# Side-chain swaps in an antibody against an ArsR-type protein

The target, an HTH arsR-type domain-containing protein from Bacteriovoracales: MKKNEKEELALIFKTLSNPIRLTMLEHIATCENSCHKHNISELAKLCEVDFSVVSRHLKALKDANILSSTKHKNDVLYTVSSTILKRRLESFLKLF

The starting antibody Fv: VH: QVQLQESGPGLVKPSQTLSLSCTVSGGSISSSSYLWSWIRQYPGKGLEWIGYIYDGGRTSYNPSLKSRITISQHTSENQFSLKLNSVTVADTAVYYCARTEFDGFGPIGFDIWGQGTMVTVSS VL: QSVLTQPPSASGSPGQSVTISCTGTSSDVEDFEYVSWYQHHPGKAPKLIISENNERPSGVPDRFSGSKSGNTASLTVSGLQAEDEAEYYCSSFGGDIPAVFGGGTKLTVL

Predicted complex (target, then binder):
Amino acid sequence: MKKNEKEELALIFKTLSNPIRLTMLEHIATCENSCHKHNISELAKLCEVDFSVVSRHLKALKDANILSSTKHKNDVLYTVSSTILKRRLESFLKLF
Amino acid sequence: QVQLQESGPGLVKPSQTLSLSCTVSGGSISSSSYLWSWIRQYPGKGLEWIGYIYDGGRTSYNPSLKSRITISQHTSENQFSLKLNSVTVADTAVYYCARTEFDGFGPIGFDIWGQGTMVTVSS
Amino acid sequence: QSVLTQPPSASGSPGQSVTISCTGTSSDVEDFEYVSWYQHHPGKAPKLIISENNERPSGVPDRFSGSKSGNTASLTVSGLQAEDEAEYYCSSFGGDIPAVFGGGTKLTVL
């Protein structure tokens, strides 16, 4: 693996080592057409944590390029960056 | 140009309830993109976050004050309020209201503040 | 007690650089991932000068910069000017207390 790929993988693993982030990511990734209206309050309720905690974890996922968002009227729609994430994890799995 | 302005009494007696309002102008308090906070500063000391209200009525409070605080949203007046029960001299401070913008990823910080209002608790 | 520790004072001469530290005391480093900085002149409202560790809001001079390493965030004010004399506070979101401030640093321009 190239040096850049190792650095990106290291950031992905570091970011996903948090169970709250995994729970949030799983919810967003498995929530189909009914989740186009994701908001931070729903995630806070799901994870049983304060808005501020969810907000911090969402920022960490964005900074690792795992999560992106778009504005939709009065709401924010979150999308998992699945293609990039899969490509990096597949490169790692090829080592085994 | 969103602006915040605190209002309320400058003097409150011990054991009474401190009631403050923050008026929002140039924007809507009912927007889901913002959190609305109360923050205070003791004379000659630092800032202390009191609590915030968001998402049409959800609240979070500083654990040290939680039993005495109520923050409420008053949409028709474009205001949010602070009630602090059973005040003592230790609650003498400048009280600020502040906004946090949420763009889908936080935290951004307190990007707009009111001018502050001095509240003295004294017999 | 604040969970964010700042020195109570700092000073520098015009044209010099000063760095103000903010150290998290939480055992969870993630509670201290993102720090914001506020400038507070007496009699005025606090002003956000750094967000997300190192981002400057529009209108903030580029001589203000922020950084973070481990459990310590730093605000650096370069090219000190008389108007920089103020109190400076760090803040974080998403810990045991949803929002916290440091104790503040009084910056004096000599």

The site spans helical residues, including Ile40, Ser41, Phe51, Arg56 and Lys59, strand residues such as Ser69 and Tyr78, and loop residues such as Asp50 and Asn74. Target residues have no prefix, while H: and L: mark the antibody's heavy and light chains, each numbered sequentially. Every structure and binding effect here is computed, and none has been measured.

Each mutant is built on and compared with the current lead, initially the starting antibody.

## H:Asp55→Tyr and H:Phe105→Glu

H:Asp55 hydrogen-bonds to Ser41, and H:Phe105 lies against Leu58, Lys59, Lys62, Leu67, Ser68, Ser69 and Tyr78. What happens when they become tyrosine and glutamate?

Predicted affinity is far lower, and the mutant has no reliable pose. Despite the nearby lysines, glutamate probably cannot replace a ring's broad nonpolar contact, though either swap could be responsible.

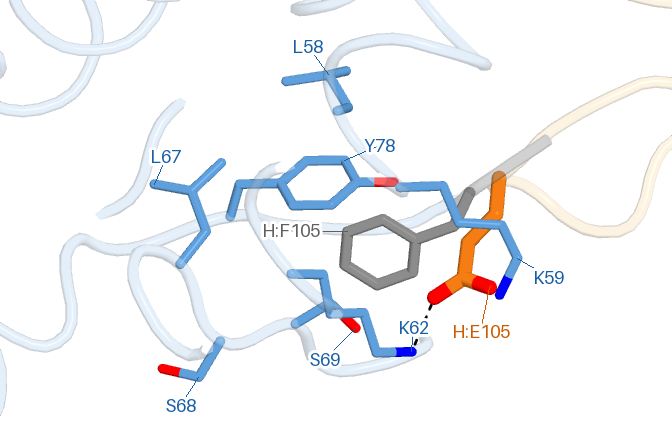
H:Phe105→Glu among target residues including Leu58, Leu67 and Tyr78, with the old side chain gray, the new one orange and the target's residues blue. Here and below, any dashes link polar atoms that lie close in one sampled model; the text goes by what most predictions agree on, which may be fewer bonds.

## H:Asp55→Asn and L:Asp31→Tyr

What if asparagine takes over H:Asp55's place at Ser41, while tyrosine replaces L:Asp31, a salt-bridge partner of Arg56?

The pair is predicted to be strongly deleterious, leaving the pose uncertain. Both swaps remove a negative charge, which may matter at a site rich in lysine and arginine.

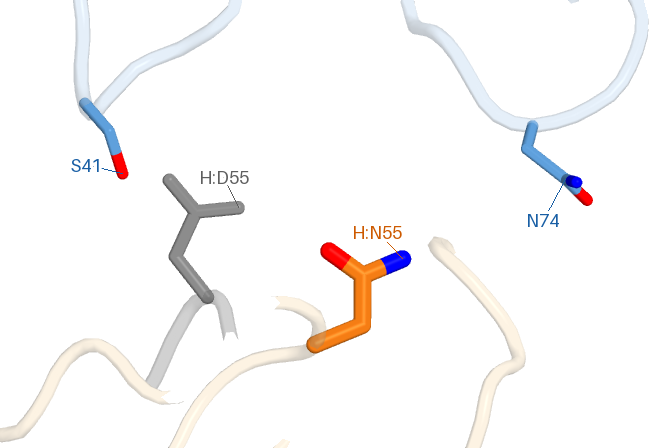
H:Asp55→Asn with Ser41 and Asn74.

## L:Tyr34→Trp and L:Pro98→Val

L:Tyr34 rests on Arg56 and Lys59 and hydrogen-bonds to Asp63, while L:Pro98 sits against Asp50. How do tryptophan and valine compare?

They give lower predicted affinity and no dependable placement. Tryptophan lacks the hydroxyl and valine frees a backbone that proline restrains, so either might unsettle the fit.

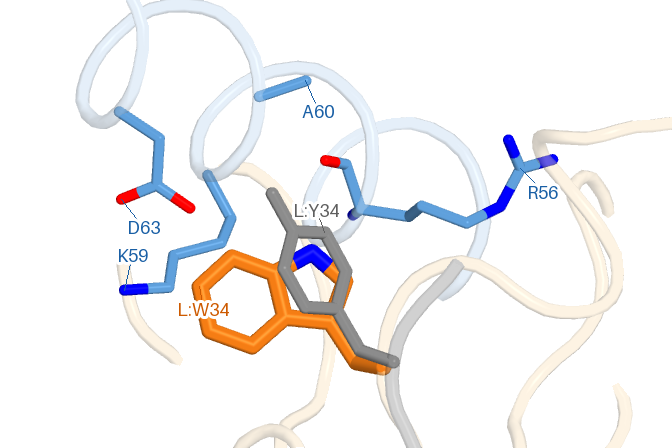
L:Tyr34→Trp, laid onto the earlier pose, with Arg56, Lys59 and Asp63.

## L:Gly94→Leu

The backbone of L:Gly94 hydrogen-bonds to Arg56. What does adding a leucine side chain do?

This swap is predicted to be deleterious, and no clear pose emerges. Glycine needs little room and permits unusual backbone angles, either of which this CDR-L3 position may require.

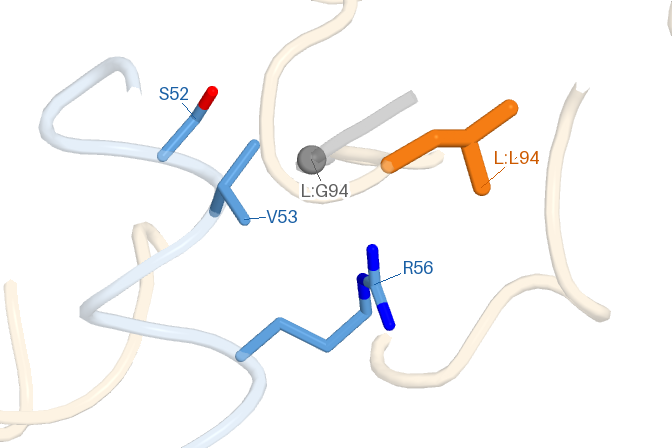
L:Gly94→Leu, laid onto the earlier pose, with Ser52, Val53 and Arg56.

## H:Ser32→Trp

H:Ser32 hydrogen-bonds to the backbone of Asn74. How does a much larger tryptophan fare there?

The swap is predicted to be neutral, so the current lead stays. Tryptophan leans on Lys37 instead. H:Phe105 gains a backbone hydrogen bond to Lys59, but H:Gly106 loses its bonds to Ser55, and H:Arg58 nears the similarly charged Lys45. Gains and losses appear to cancel.

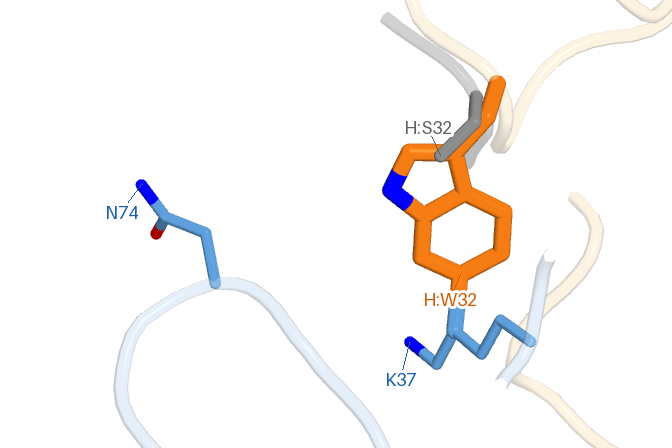
H:Ser32→Trp with Lys37 and Asn74.

## H:Leu35→Asp and L:Pro98→Glu

H:Leu35 touches Phe51, and L:Pro98 touches Asp50. What comes of making both acidic?

Predicted affinity falls sharply, with no trustworthy pose. One charge would face a hydrophobic ring and the other a like charge, and both are plausible penalties.

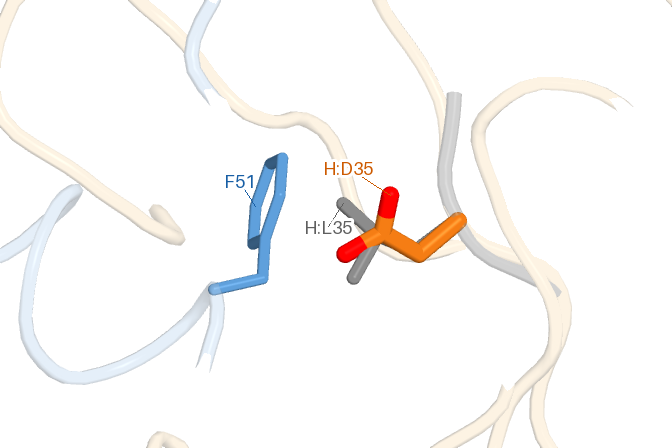
H:Leu35→Asp, laid onto the earlier pose, with Phe51.

## H:Asp103→His and L:Gly94→Met

H:Asp103 only grazes Ser69, whereas L:Gly94 has its backbone bond to Arg56. What do histidine and methionine bring?

The combination is predicted to be deleterious, and its placement is unresolved. Methionine may crowd the loop, as suspected for leucine, but histidine's share is unknown.

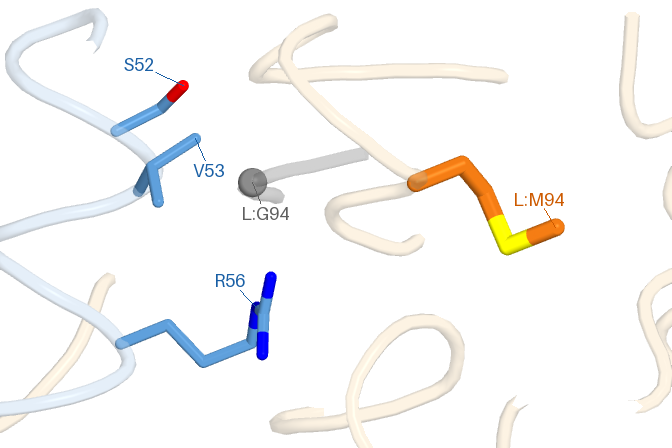
L:Gly94→Met, laid onto the earlier pose, with Ser52, Val53 and Arg56.

## H:Tyr54→Leu and H:Ser60→Leu

H:Tyr54 lies against Phe51, and H:Ser60 hydrogen-bonds to Asp50. How does leucine do at both CDR-H2 positions?

Affinity is predicted to be lower, without a settled pose. Leucine offers neither an aromatic ring for Phe51 nor a hydroxyl for Asp50, and either absence could count.

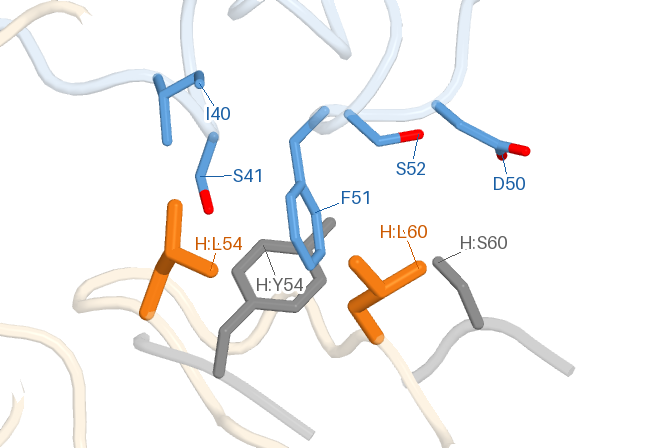
H:Tyr54→Leu and H:Ser60→Leu with Ile40, Ser41, Asp50, Phe51 and Ser52.

## H:Tyr54→His

What if H:Tyr54, on Phe51, alone becomes histidine?

The swap is predicted to be beneficial, and this mutant becomes the current lead. Histidine contacts Ile40 as well as Phe51 and hydrogen-bonds to Ser41. The pose shifts: H:Ser31 and H:Ser32 gain hydrogen bonds in the Asn74–Asp75 region, while H:Tyr52 loses its bonds to Asp50 and Ser52, and H:Gly106 loses one to Ser55. The smaller ring seems to let the heavy chain settle into a better fit.

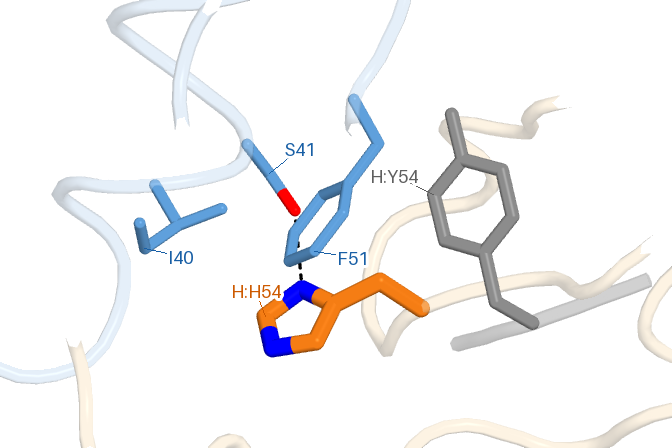
H:Tyr54→His with Ile40, Ser41 and Phe51.

## L:Gly94→Met

In the shifted pose, L:Gly94 merely brushes Arg56. How does methionine fare by itself?

Predicted affinity is lower. Methionine also makes little contact with Arg56, while L:Pro98 leaves Ser52, and H:Ser33 and H:Thr59 lose hydrogen bonds to the backbones of Asn74 and Phe51. A side chain here apparently disturbs how the whole antibody sits.

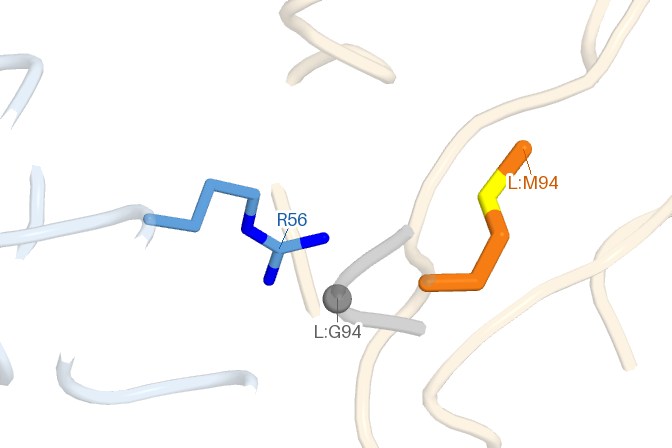
L:Gly94→Met with Arg56, the earlier binder laid onto the new pose.

## H:Ser32→Gly and H:Ser60→Asp

H:Ser32 now hydrogen-bonds to Asn74, Asp75 and Val76, and H:Ser60 to Asp50 and Ser52. What follows when they become glycine and aspartate?

The model predicts a strongly deleterious effect and cannot place the antibody reliably. Glycine removes a bonding hydroxyl, and aspartate probably repels Asp50, but their contributions cannot be separated.

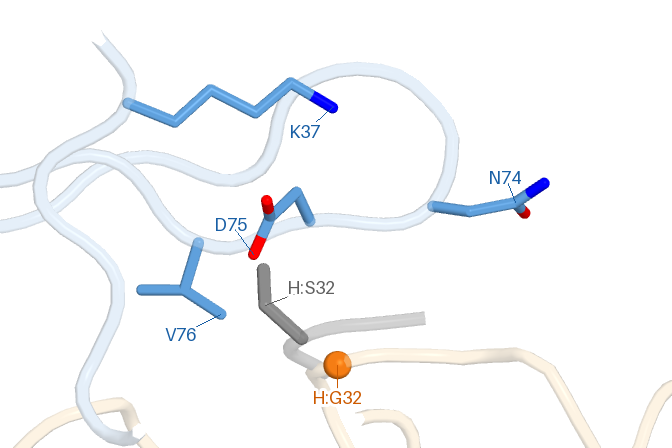
H:Ser32→Gly with Lys37, Asn74, Asp75 and Val76.

## L:Tyr34→Phe

L:Tyr34 now has only glancing contact with Lys59 and Lys62. What is the effect of removing its hydroxyl?

Predicted affinity is much lower, and the pose becomes uncertain. Such faint contacts do not explain so large a loss.

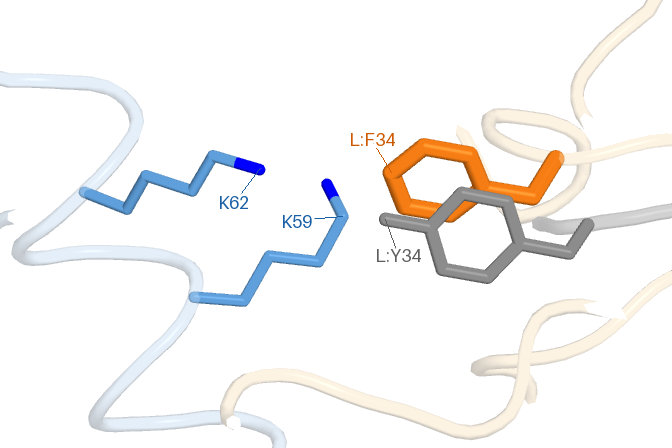
L:Tyr34→Phe with Lys59 and Lys62.

## H:Ser60→Gln and L:Gly94→Pro

H:Ser60 bonds to Asp50 and Ser52, and L:Gly94 skims Arg56. How do glutamine and proline perform?

Together they are predicted to be highly deleterious, with no convincing pose. Glutamine may be too long for serine's close bonds, and proline restricts the backbone where glycine leaves it free.

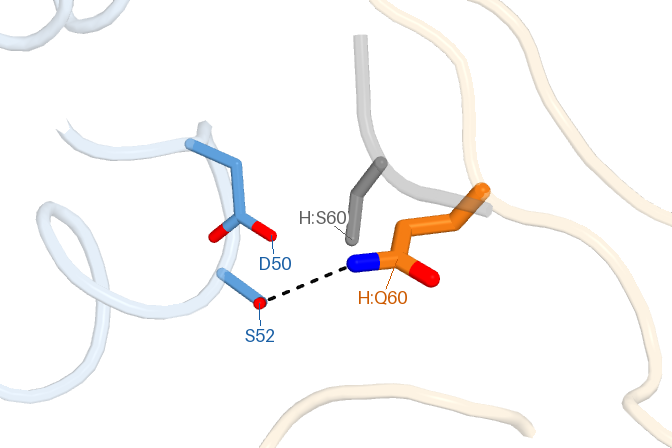
H:Ser60→Gln with Asp50 and Ser52.

## H:Ser33→Arg and H:Asp103→Asn

H:Ser33 hydrogen-bonds to the backbone of Asn74, and the backbone of H:Asp103 bonds to Ser69. What happens with arginine and asparagine?

A large drop in affinity is predicted, and no firm pose is found. A long, positive arginine may fit poorly near Lys71 and Lys73, although neither swap is tested alone.

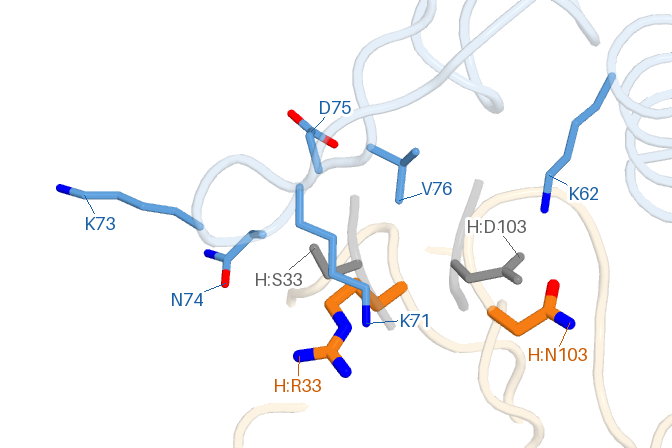
H:Ser33→Arg and H:Asp103→Asn with target residues including Lys71, Lys73 and Asn74.

## H:Tyr61→Phe

H:Tyr61 has no lasting contact with the target. What changes when it becomes phenylalanine?

Predicted affinity is about the same, and the current lead is kept. Phenylalanine likewise makes no steady contact, which probably explains the tolerance. Elsewhere, L:Glu33 comes to rest on Lys59.

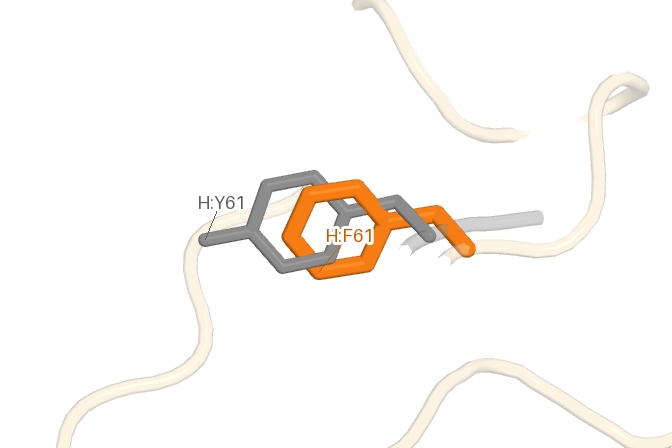
H:Tyr61→Phe, with no target residue close enough to draw.

## H:Phe105→Leu and L:Gly95→Ser

H:Phe105 still covers the patch around Leu58, Leu67 and Tyr78, and its backbone bonds to Ser55. L:Gly95 lightly touches Arg56. How do leucine and serine compare?

This mutant is predicted to be severely deleterious and lacks a dependable pose. Leucine is hydrophobic but may cover too little of the patch, and serine could also constrain CDR-L3.

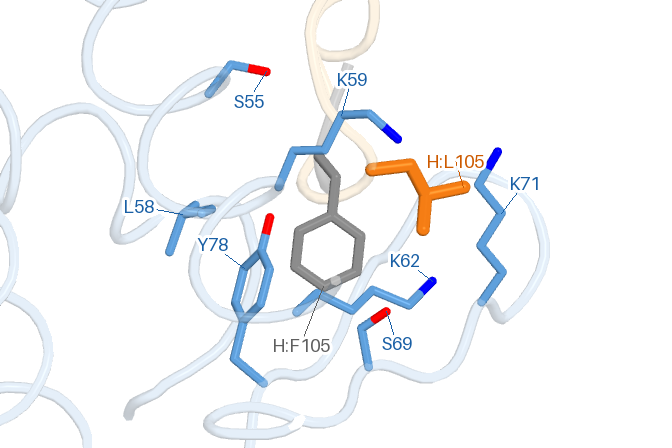
H:Phe105→Leu with target residues including Leu58, Lys59, Lys62 and Tyr78.

## H:Arg58→Ala and H:Asp103→Ser

H:Arg58 lies along Ser41, Ala44 and Phe51 and hydrogen-bonds to the backbone of Val49. H:Asp103 has its backbone bond to Ser69. What does shortening both do?

Predicted affinity is higher, and both swaps join H:His54 in the current lead. Alanine retains contact with Ser41 and Phe51, serine only grazes Ser69, and H:Ser60 gains a hydrogen bond to the backbone of Phe51. Removing bulk and positive charge near Lys45 may help CDR-H2 settle, but the credit belongs to the pair.

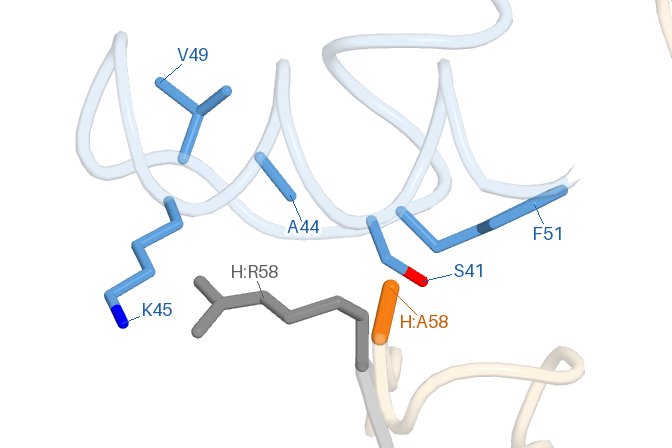
H:Arg58→Ala with Ser41, Ala44, Lys45, Val49 and Phe51.

## H:His54→Tyr

H:His54 sits against Ile40 and Phe51. What happens if tyrosine returns, now alongside H:Ala58 and H:Ser103?

The reversal is predicted to be strongly deleterious, with no reliable pose. Histidine shows no bond to Ser41 in the current lead, so its advantage more likely lies in the fit of its smaller ring.

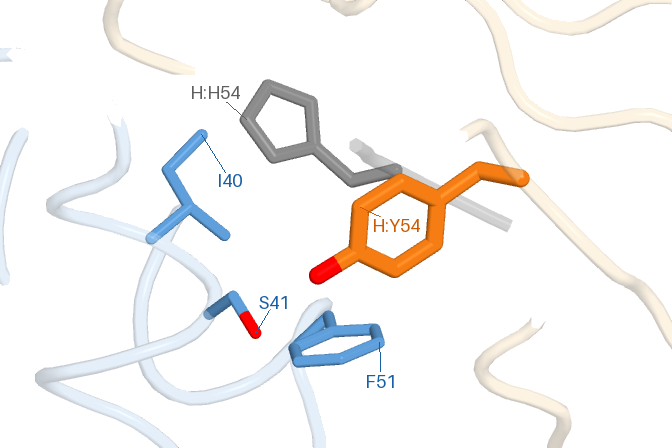
H:His54→Tyr with Ile40, Ser41 and Phe51.

## The resulting design

The best design overall carries H:Tyr54→His, H:Arg58→Ala and H:Asp103→Ser. Its predicted affinity is far higher than the starting antibody's, and its modelled interface is moderately confident.

Its sequence: VH: QVQLQESGPGLVKPSQTLSLSCTVSGGSISSSSYLWSWIRQYPGKGLEWIGYIHDGGATSYNPSLKSRITISQHTSENQFSLKLNSVTVADTAVYYCARTEFSGFGPIGFDIWGQGTMVTVSS VL: QSVLTQPPSASGSPGQSVTISCTGTSSDVEDFEYVSWYQHHPGKAPKLIISENNERPSGVPDRFSGSKSGNTASLTVSGLQAEDEAEYYCSSFGGDIPAVFGGGTKLTVL

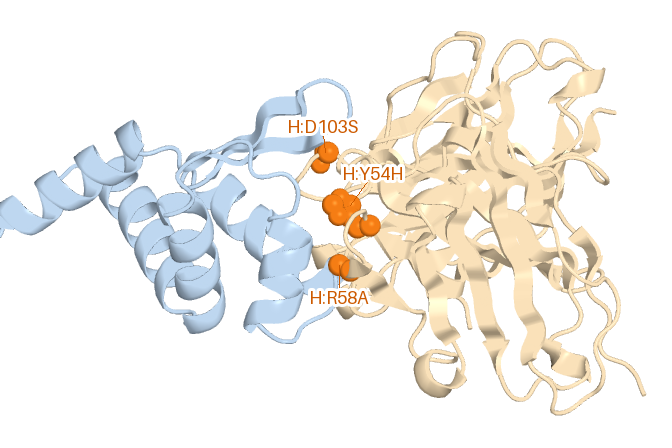
The whole final complex, with the target pale blue, the binder pale orange and side chains that differ from the start as orange spheres.

## What does this target want from a binder?

The predictions favor a heavy chain that covers two largely nonpolar patches. Around Ile40 and Phe51, they favor a compact histidine at H:54, supported by H:Leu35, H:Tyr52, H:Ala58 and H:Phe102. Around Leu58, Leu67 and Tyr78, they favor keeping the broad ring of H:Phe105, though its replacements come only in paired swaps.

Small hydroxyl side chains supply much of the modelled hydrogen bonding: H:Ser31, H:Ser32 and H:Ser33 along the Asn74–Val76 stretch, and H:Ser60 at Asp50 and Ser52. Acidic residues meet the lysines, with H:Asp55 at Lys37, H:Glu101 at Lys71 and L:Glu33 at Lys59.

The clearest things to avoid, each shown by a single swap, are tyrosine at H:54, leucine or methionine in place of L:Gly94, and removal of the L:Tyr34 hydroxyl. Paired swaps argue more tentatively against negative charge facing Phe51 or Asp50, larger residues at H:33 or H:60, and replacing H:Asp55. Overall, the predictions favor a close fit over added bulk.